# Reading a Designed Interface on KhpA, Mutation by Mutation

The target is KhpA, an RNA-binding protein from Acidobacteriota; the sequence used here may be one domain of it.

Target sequence: MNFEAFVTDVLTPVLDHPEALRVEVKGEGRKMDVLIFAEPKDRGRIIGKGGRMISSLRTLAKAAGEKAGLNVSLELYDGDEPRER

The binder is a small helical protein of 93 residues.

Starting design: MSKLTKEEVIDEIEKVFENPSNLAEFAAELIQNVDEFSDIFEALMTILVASAKKKKDKEAIDLLKYIAEAGKKKIKDEEMQKVLDEYLEELNQ

Co-folded model of the target and the binder:
């Protein structure tokens, strides 16, 4: 199961700066953690109106993980931005 | 054709996760099972609408309008009706 490729393929057409998109996937046992890094100005697009886009990503990732017997979490990195200091 | 079994829907989730090019077809097929998988249907449509609008892909926009209208005829859930209306508004912009 390639969570990095899926998230990248889904988000690339909706972002203004897809070149800055990074997806980190860490698995241990049945646990799978997906962390999304993106251009700060694109974070709103990844969250979406009312959080609907990131909820959609979570829904699909969890559904695919359940099929494979995995517990999947998916989060957008919200570090100490802006990096434009 | 008969509607998809639960097992067939689960298999389709794996397929679209492996190959997102099938997202729109899966969304259309999922209307038959929408009561059980409404969250997955909403997730597919949210992604597809955002992508089609960003790319200004007229064929995708027309297909998604058709899927949303078909969903409105089948789905009785009031919140989902509002969501489908929002997709249609976005697609008509």
């Amino acid at each position: 199961m390639n969570f990095e490729a899926f998230v990248t393929d889904v988000l690339t057409p909706v972002l203004d700066h897809p070149e800055a998109l990074r997806v980190e996937v860490k698995g241990e046992g049945r646990k799978m953690d997906v962390l999304i890094f993106a251009e700060p100005k694109d974070r709103g697009r990844i969250i979406g109106k009312g959080g609907r886009m990131i909820s959609s990503l979570r829904t699909l990732a969890k559904a695919a993980g359940e099929k494979a017997g995995l517990n999947v979490s998916l989060e957008l990195y919200d570090g100490d931005e802006p990096r434009e200091r | 054709m008969s509607k998809l079994t639960k097992e067939e829907v689960i298999d389709e989730i794996e397929k679209v996760f492996e190959n997102p090019s099938n997202l729109a077809e899966f969304a259309a097929e999922l209307i038959q099972n929408v009561d059980e998988f409404s969250d997955i249907f909403e997730a597919l449509m949210t992604i597809l609408v955002a992508s089609a609008k960003k790319k200004k892909d007229k064929e995708a926009i027309d297909l998604l309008k058709y899927i949303a209208e078909a969903g409105k005829k089948k789905i009785k859930d009031e919140e989902m009706q509002k969501v489908l209306d929002e997709y249609l508004e976005e697609l008509n912009q």

Everything said here about binding, structures and outcomes alike, was computed rather than measured. Whether any of these designs binds in reality is unknown.

In its modelled pose, the starting design laid two helices against the target, with a small contribution from a third. Helix 1 placed its Phe17 among the target's Met1, Phe3, Phe6, Leu60 and Ala64, while its Asp11 and Glu14 paired with the target's Lys67. Helix 3 ran past the target's Ser56, Thr59 and Leu60, which its Ala43 touched. Further along, its Lys54 formed a salt bridge with the target's Asp16. Glu42 on helix 3 and Glu86 on helix 5 both paired with the target's Arg52. The interface was therefore a greasy centre with charged pairs around it.

Each mutant below was built on the best design so far, called the reference, and compared with it.

## 1. Phe17→Tyr, Ala43→Asp, Lys54→Tyr

All three mutations fell on contact residues of the starting design. Phe17 filled the greasy pocket described above, and Ala43 sat against the target's Ser56, Thr59 and Leu60. Lys54 touched the target's Pro13 and Val14 and paired with Asp16, although the target's Arg45, also positive, was close by.

This mutant was predicted to bind far less well than the reference, so the starting design stayed in place. The model did not settle on a placement it could trust, so the new contacts cannot be read. One plausible factor is Asp43, which would put a charge beside the target's Leu60, but the three mutations cannot be separated.

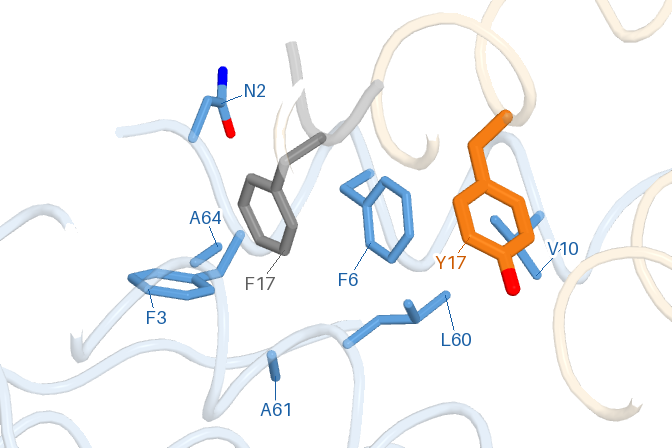
Phe17→Tyr, with the old side chain in gray, the new one in orange and the target's Asn2, Phe3, Phe6, Val10, Leu60, Ala61 and Ala64 in blue; the mutant is laid onto the earlier design's pose. Dashes in these pictures mark polar contacts in a single prediction; some don't hold up in repeat predictions, and the text doesn't count them.

## 2. Ala50→Leu, Glu86→Arg

Ala50, on helix 3, only grazed the target's Val14 and Met53. Glu86, on helix 5, held a salt bridge with the target's Arg52.

The pair of mutations was predicted to be harmful, and the reference did not change. Leu50 did rest against Val14 and Met53, and the binder's Ile47 also reached Met53, but Lys54 lost its contact with the target's Pro13. Arg86 now lay against Arg52, positive beside positive. Trading an attraction for a repulsion probably contributed to the drop.

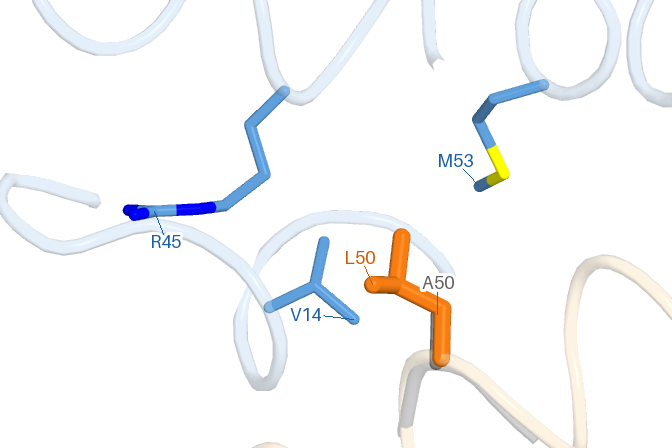
Ala50→Leu beside the target's Val14, Arg45 and Met53.

## 3. Ile10→Leu, Tyr87→Phe

Ile10, near the start of helix 1, leaned on the target's Lys67. Tyr87, on helix 5, made only slight contact with the target's Arg52.

By the model, this mutant was more likely to bind than the starting design, and it became the new reference. Leu10 kept Lys67 and added the target's Ala63, while Phe87 settled against Arg52. The binder's Thr46 also gained a hydrogen bond to the target's Ser56. The extra nonpolar contact at Ala63 may have helped, though the two mutations were not tested apart.

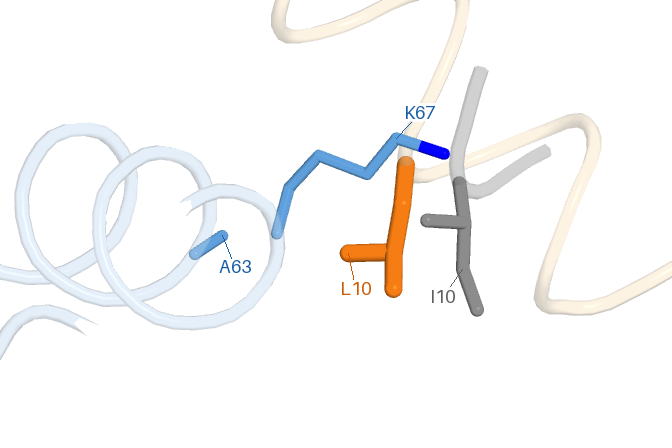
Ile10→Leu beside the target's Ala63 and Lys67.

## 4. Lys6→Tyr, Leu23→Met

Lys6, on helix 1, formed a salt bridge with the target's Glu66. Leu23, on helix 2, brushed the target's Val10.

The double mutant scored above the reference in the predictions and replaced it. Tyr6 exchanged the salt bridge for a hydrogen bond to Glu66 and also lay against it. Met23 touched Val10 as lightly as Leu23 had. Elsewhere, the binder's Val16 gained contact with the target's Phe6, and Ile13 lost contact with Ala63. Tyrosine can offer both a polar group and a broad aromatic surface, which may be why position 6 tolerated the loss of charge.

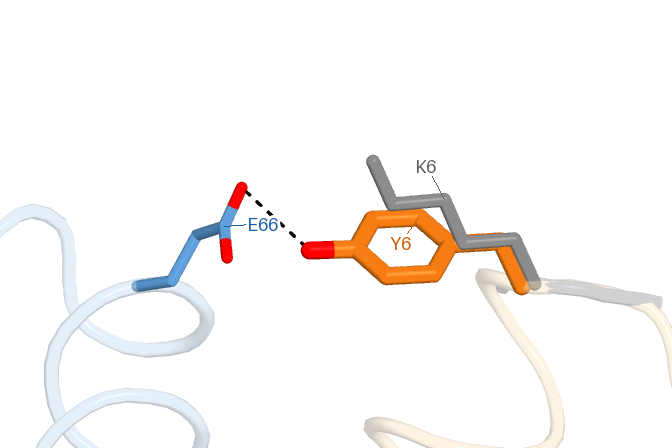
Lys6→Tyr beside the target's Glu66.

## 5. Phe17→Ala, Met23→Leu, Val83→Leu

Here Phe17 still filled its pocket of Met1, Phe3, Phe6, Leu60 and Ala64. Met23, introduced in the previous mutant, returned to leucine. Val83, on helix 5, only skimmed the target's Arg52.

Predicted binding fell by a large margin, and the reference was kept. Ala17 touched only the target's Met1 and Phe6, and the binder's Val16 and Pro20 both lost Phe6. Leu23 had no lasting contact, while Leu83 now lay against Arg52. The likeliest reason is size: alanine is too small to replace a phenylalanine ring.

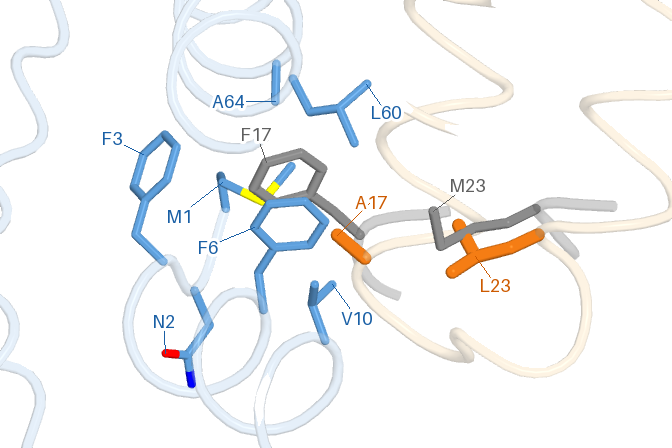
Phe17→Ala and Met23→Leu, with the target's Met1, Asn2, Phe3, Phe6, Val10, Leu60 and Ala64.

## 6. Met1→Ser, Glu29→Leu, Lys55→Gln

The binder's own Met1, in a loop, and Glu29, on helix 2, had no lasting contact with the target. Lys55, on helix 3, rested on the target's Pro13.

This combination was expected to help binding, and it was carried forward as the new reference. Ser1 and Leu29 still stood clear of the target. Gln55 stayed against Pro13 and its side chain added a hydrogen bond to that residue's backbone. The binder's Ile13 also regained Ala63. The new hydrogen bond is a reasonable candidate for the gain, but the two mutations away from the interface may have mattered too.

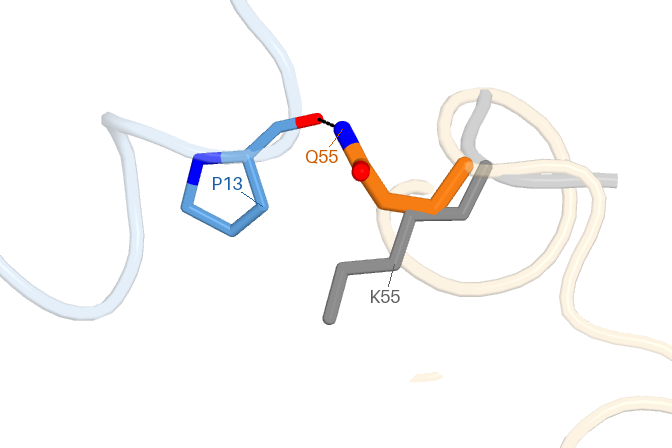
Lys55→Gln beside the target's Pro13.

## 7. Glu14→Phe, Phe17→Tyr

Glu14, on helix 1, lay against the target's Met1 and Lys67. Phe17 occupied its usual pocket, and this time its change to tyrosine came with a different partner.

The model judged this mutant less likely to bind, and the reference stood. Yet Phe14 touched the same two target residues, and Tyr17 kept every contact of Phe17 while its side chain added a hydrogen bond to the backbone of the target's Leu60 and Ala61. The contacts alone do not explain the drop. One possibility is the loss of Glu14's negative charge beside the positive Lys67.

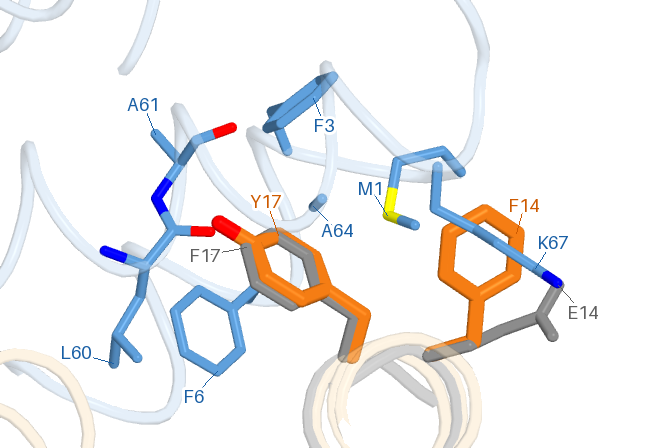
Glu14→Phe and Phe17→Tyr, with the target's Met1, Phe3, Phe6, Leu60, Ala61, Ala64 and Lys67.

## 8. Phe17→Ile, Asp39→Leu

Phe17 was changed again, now to a branched aliphatic residue. Asp39, on helix 3, rested on the target's Thr59.

The predictions put this mutant level with the reference, which was retained. Ile17 kept the target's Met1, Phe3, Phe6 and Ala64 but lost Leu60. Leu39 made only faint contact with Thr59, and the binder's Val16 lost Phe6. Isoleucine is nonpolar and much larger than alanine, which may be why it filled this pocket acceptably.

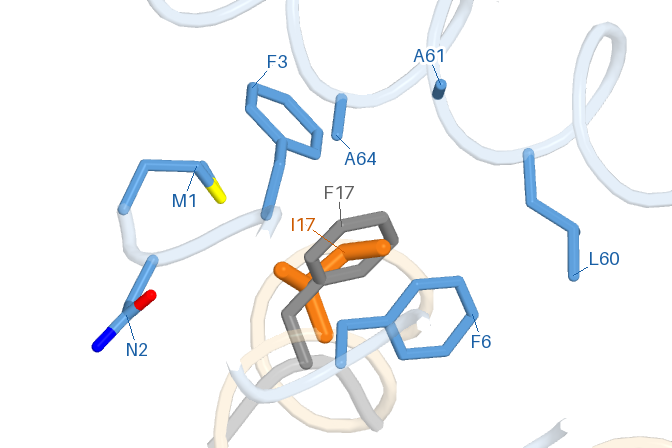
Phe17→Ile, with the target's Met1, Asn2, Phe3, Phe6, Leu60, Ala61 and Ala64.

## 9. Glu14→Leu, Ala50→Tyr

Glu14 lay against the target's Met1 and Lys67, and Ala50 grazed Val14 and Met53, as before.

Together these mutations were predicted to diminish binding, so the reference remained. Leu14 kept both of its neighbours, and Tyr50 gained firm contact with the target's Val14, Arg45 and Met53. Around it, however, the binder's Thr46 lost Met53, Ser51 lost Pro13, and Gln55 lost its hydrogen bond to the Pro13 backbone. The bulk of Tyr50 may have cost its neighbours more than it gained.

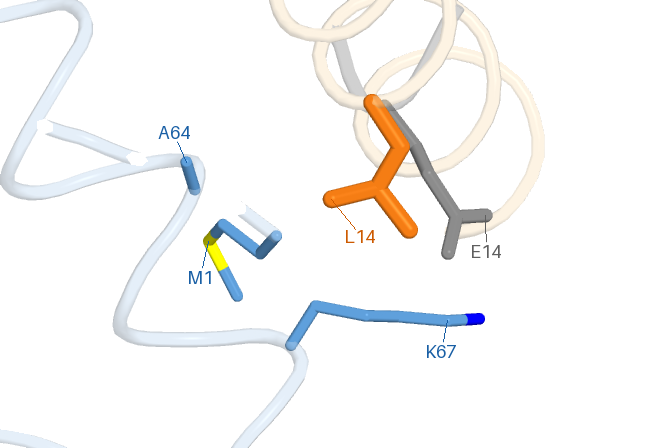
Glu14→Leu beside the target's Met1, Ala64 and Lys67.

## 10. Ile13→Leu, Ile47→Tyr, Lys54→Met

Ile13, on helix 1, touched the target's Ala63 and Ala64. Ile47, on helix 3, touched Val10 and Ser56. Lys54 lay against Val14 and kept its salt bridge with Asp16, still near Arg45.

This triple mutant scored far below the reference in the predictions and was set aside. Leu13 kept both alanines, Tyr47 kept Val10 but not Ser56, and Met54 kept only Val14. The binder's Val16 and Ser51 also lost Phe6 and Pro13, respectively. Methionine has no charge to pair with Asp16, which probably hurt, though the share owed to Tyr47 is unknown.

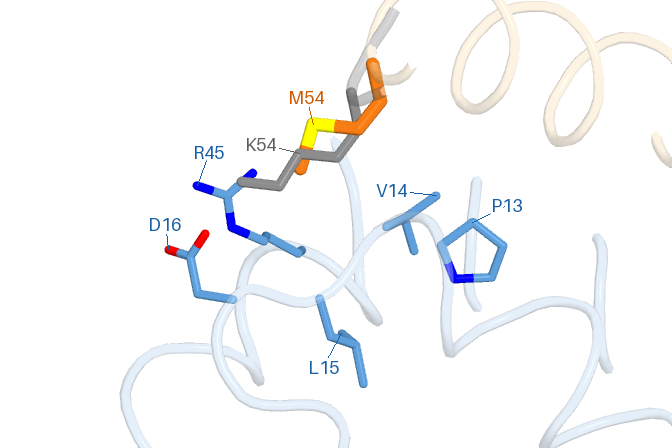
Lys54→Met, with the target's Pro13, Val14, Leu15, Asp16 and Arg45.

## 11. Val16→Glu, Lys54→Glu

Val16, on helix 1, sat against the target's Phe6. Lys54 had the same surroundings as in the previous mutant.

The double mutant was expected to hurt binding, and nothing was carried forward. Glu16 only skimmed Phe6. Glu54 paired with the target's Arg45 but now sat near the like-charged Asp16. The binder's Phe17 gained Ala61, while Glu14 lost Lys67, Ser51 lost Pro13, and Gln55 lost its hydrogen bond there. Putting a charge beside a phenylalanine is a likely part of the cost.

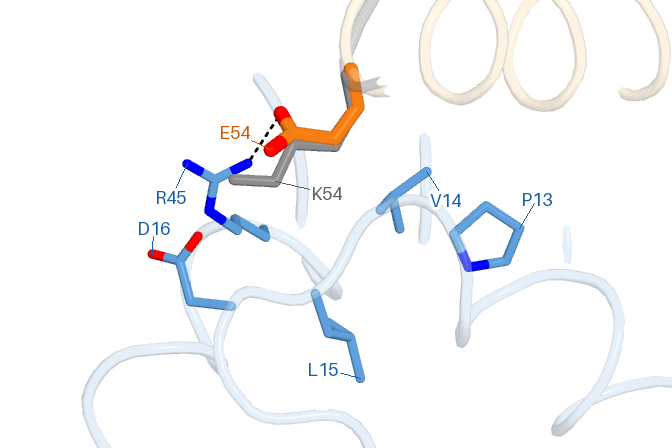
Lys54→Glu, with the target's Pro13, Val14, Leu15, Asp16 and Arg45.

## 12. Phe17→Lys, Lys54→Thr

Both positions had been changed before: Phe17 in its greasy pocket, and Lys54 between the target's Val14, Asp16 and Arg45.

A large loss of binding was predicted, and the reference held. Lys17 left the pocket and only brushed the target's Asp9. Thr54 kept Val14 and made hydrogen bonds to its backbone and to Arg45, but the salt bridge with Asp16 was gone. The binder's Tyr6 also lost Glu66, and Ile13 lost Ala63. A charged lysine is poorly suited to a nonpolar pocket, which probably accounts for much of the fall.

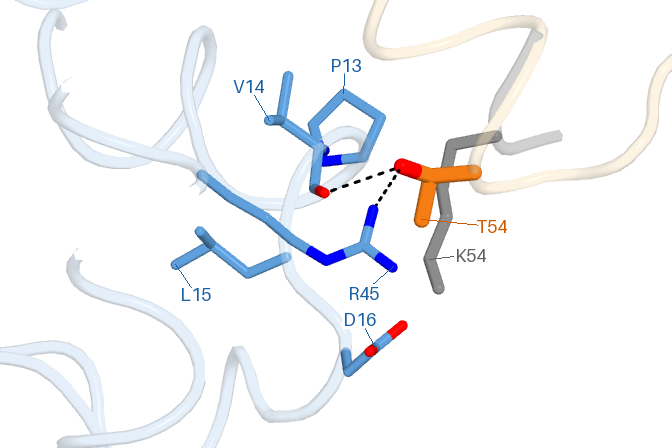
Lys54→Thr, with the target's Pro13, Val14, Leu15, Asp16 and Arg45.

## 13. Ala43→Leu, Val83→Glu

Ala43 fitted against the target's Ser56, Thr59 and Leu60. Val83 made slight contact with Arg52.

The model ranked this mutant far below the reference, which stayed. The whole binder shifted. Leu43 now met the target's Met53, Ser56, Leu57 and Leu60, and Glu83 only grazed Lys49. The binder's Glu79 gained a salt bridge with Arg52, Ala50 gained Pro13, and the backbone of Asp39 gained a hydrogen bond to Ser56. On helix 1, Tyr6 no longer lay against Glu66, Leu10 lost Lys67, and Ile13 lost Ala63. Leucine's extra bulk may have forced the shift.

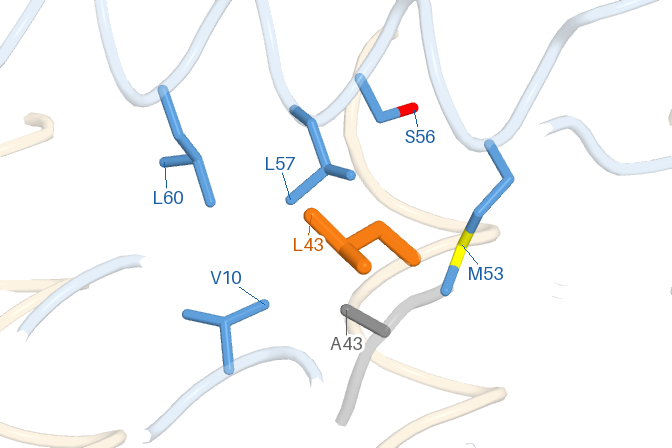
Ala43→Leu, with the target's Val10, Met53, Ser56, Leu57 and Leu60; the old binder is laid onto the new pose.

## 14. Asp39→Tyr, Glu42→Pro, Leu44→Glu

These three residues lie on helix 3. Asp39 touched the target's Thr59, Glu42 formed a salt bridge with Arg52, and Leu44 rested on Leu60.

Predicted binding was lower, and the reference was unchanged. Tyr39 kept Thr59 and Glu44 kept Leu60, but Pro42 only skimmed Ser56. The binder's Phe17 gained Ala61 and Met23 gained Phe6, while Tyr6 no longer lay against Glu66 and Val16 lost Phe6. Losing the charge that paired with Arg52 is a probable contributor.

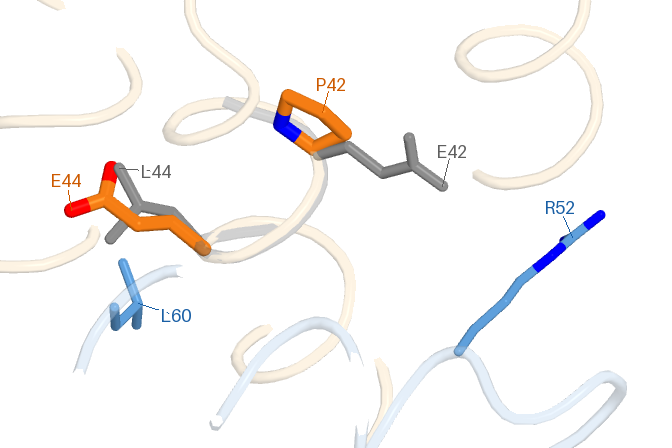
Glu42→Pro and Leu44→Glu, with the target's Arg52 and Leu60.

## 15. Glu8→Gln, Gln32→Asp

Glu8, on helix 1, and Gln32, on helix 2, had no lasting contact with the target.

The swap was predicted to be harmless but no improvement, so the reference was kept. Gln8 and Asp32 remained away from the target, which fits the lack of effect.

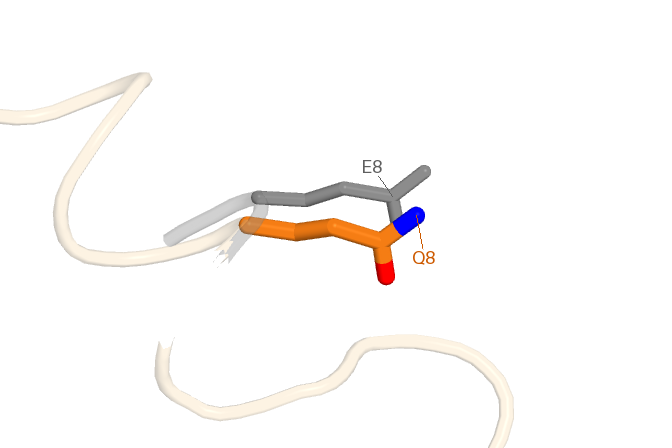
Glu8→Gln, where no target residue is close enough to be drawn.

## 16. Thr46→Ser, Ile47→Leu

Thr46, on helix 3, touched the target's Arg52, Met53 and Ser56. Its neighbour Ile47 touched Val10 and Ser56.

Predicted binding was about the same, and the reference was not replaced. Ser46 kept only Arg52, whereas Leu47 held Val10 and added Met53 and Leu57. The binder's Met23 also gained Val10. Both replacements were close in character to the originals, so gains and losses may have roughly balanced.

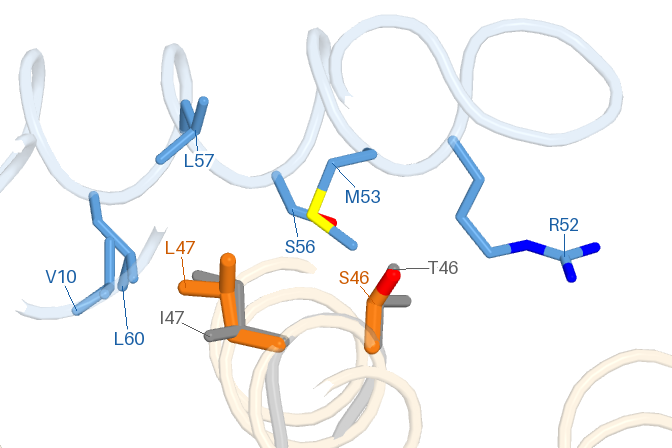
Thr46→Ser and Ile47→Leu, with the target's Val10, Arg52, Met53, Ser56, Leu57 and Leu60.

## The final design

The best design was the reference set by the sixth mutant. It combined Met1→Ser, Lys6→Tyr, Ile10→Leu, Leu23→Met, Glu29→Leu, Lys55→Gln and Tyr87→Phe, and was predicted to bind far better than the starting design.

Final design: SSKLTYEEVLDEIEKVFENPSNMAEFAALLIQNVDEFSDIFEALMTILVASAKKQKDKEAIDLLKYIAEAGKKKIKDEEMQKVLDEFLEELNQ

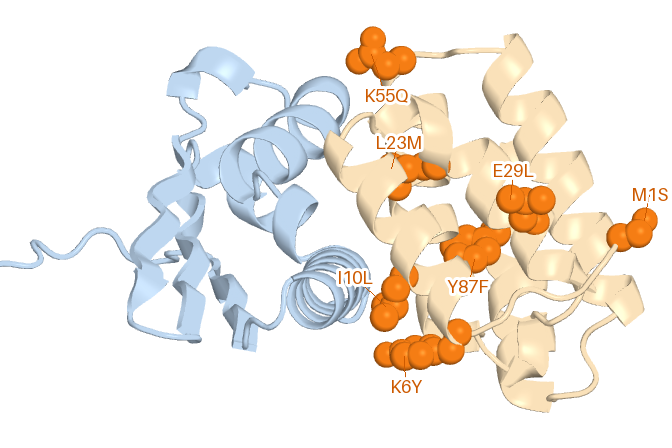
The whole final complex, with the target in pale blue, the binder in pale orange and the side chains that differ from the start as orange spheres.

## What this target wants from a binder

The predictions favored a large nonpolar residue at binder position 17, facing the target's Met1, Phe3, Phe6, Leu60 and Ala64. Phenylalanine was never beaten, and isoleucine came level alongside another mutation. Alanine and lysine appeared only in mutants with large losses, and tyrosine brought no gain in either of its trials. Nearby, position 16 seemed to suit a nonpolar residue against Phe6.

Charge mattered around this centre. Lys54, facing Asp16, was replaced by tyrosine, methionine, glutamate and threonine, always in mutants that lost ground. Glu42 and Glu86, which face Arg52, and Glu14, beside Lys67, also looked worth keeping. Each of these changes came with others, so the individual costs remain uncertain.

Small residues were favored at positions 43 and 50, where larger side chains gained contacts but came in mutants that scored worse. Tyrosine at 6, leucine at 10 and glutamine at 55 all arrived in improved mutants, again with companions. The broad advice is to fill the greasy pocket, match the charges around it, and avoid adding bulk where helix 3 lies close. A new contact was no guarantee of a better prediction.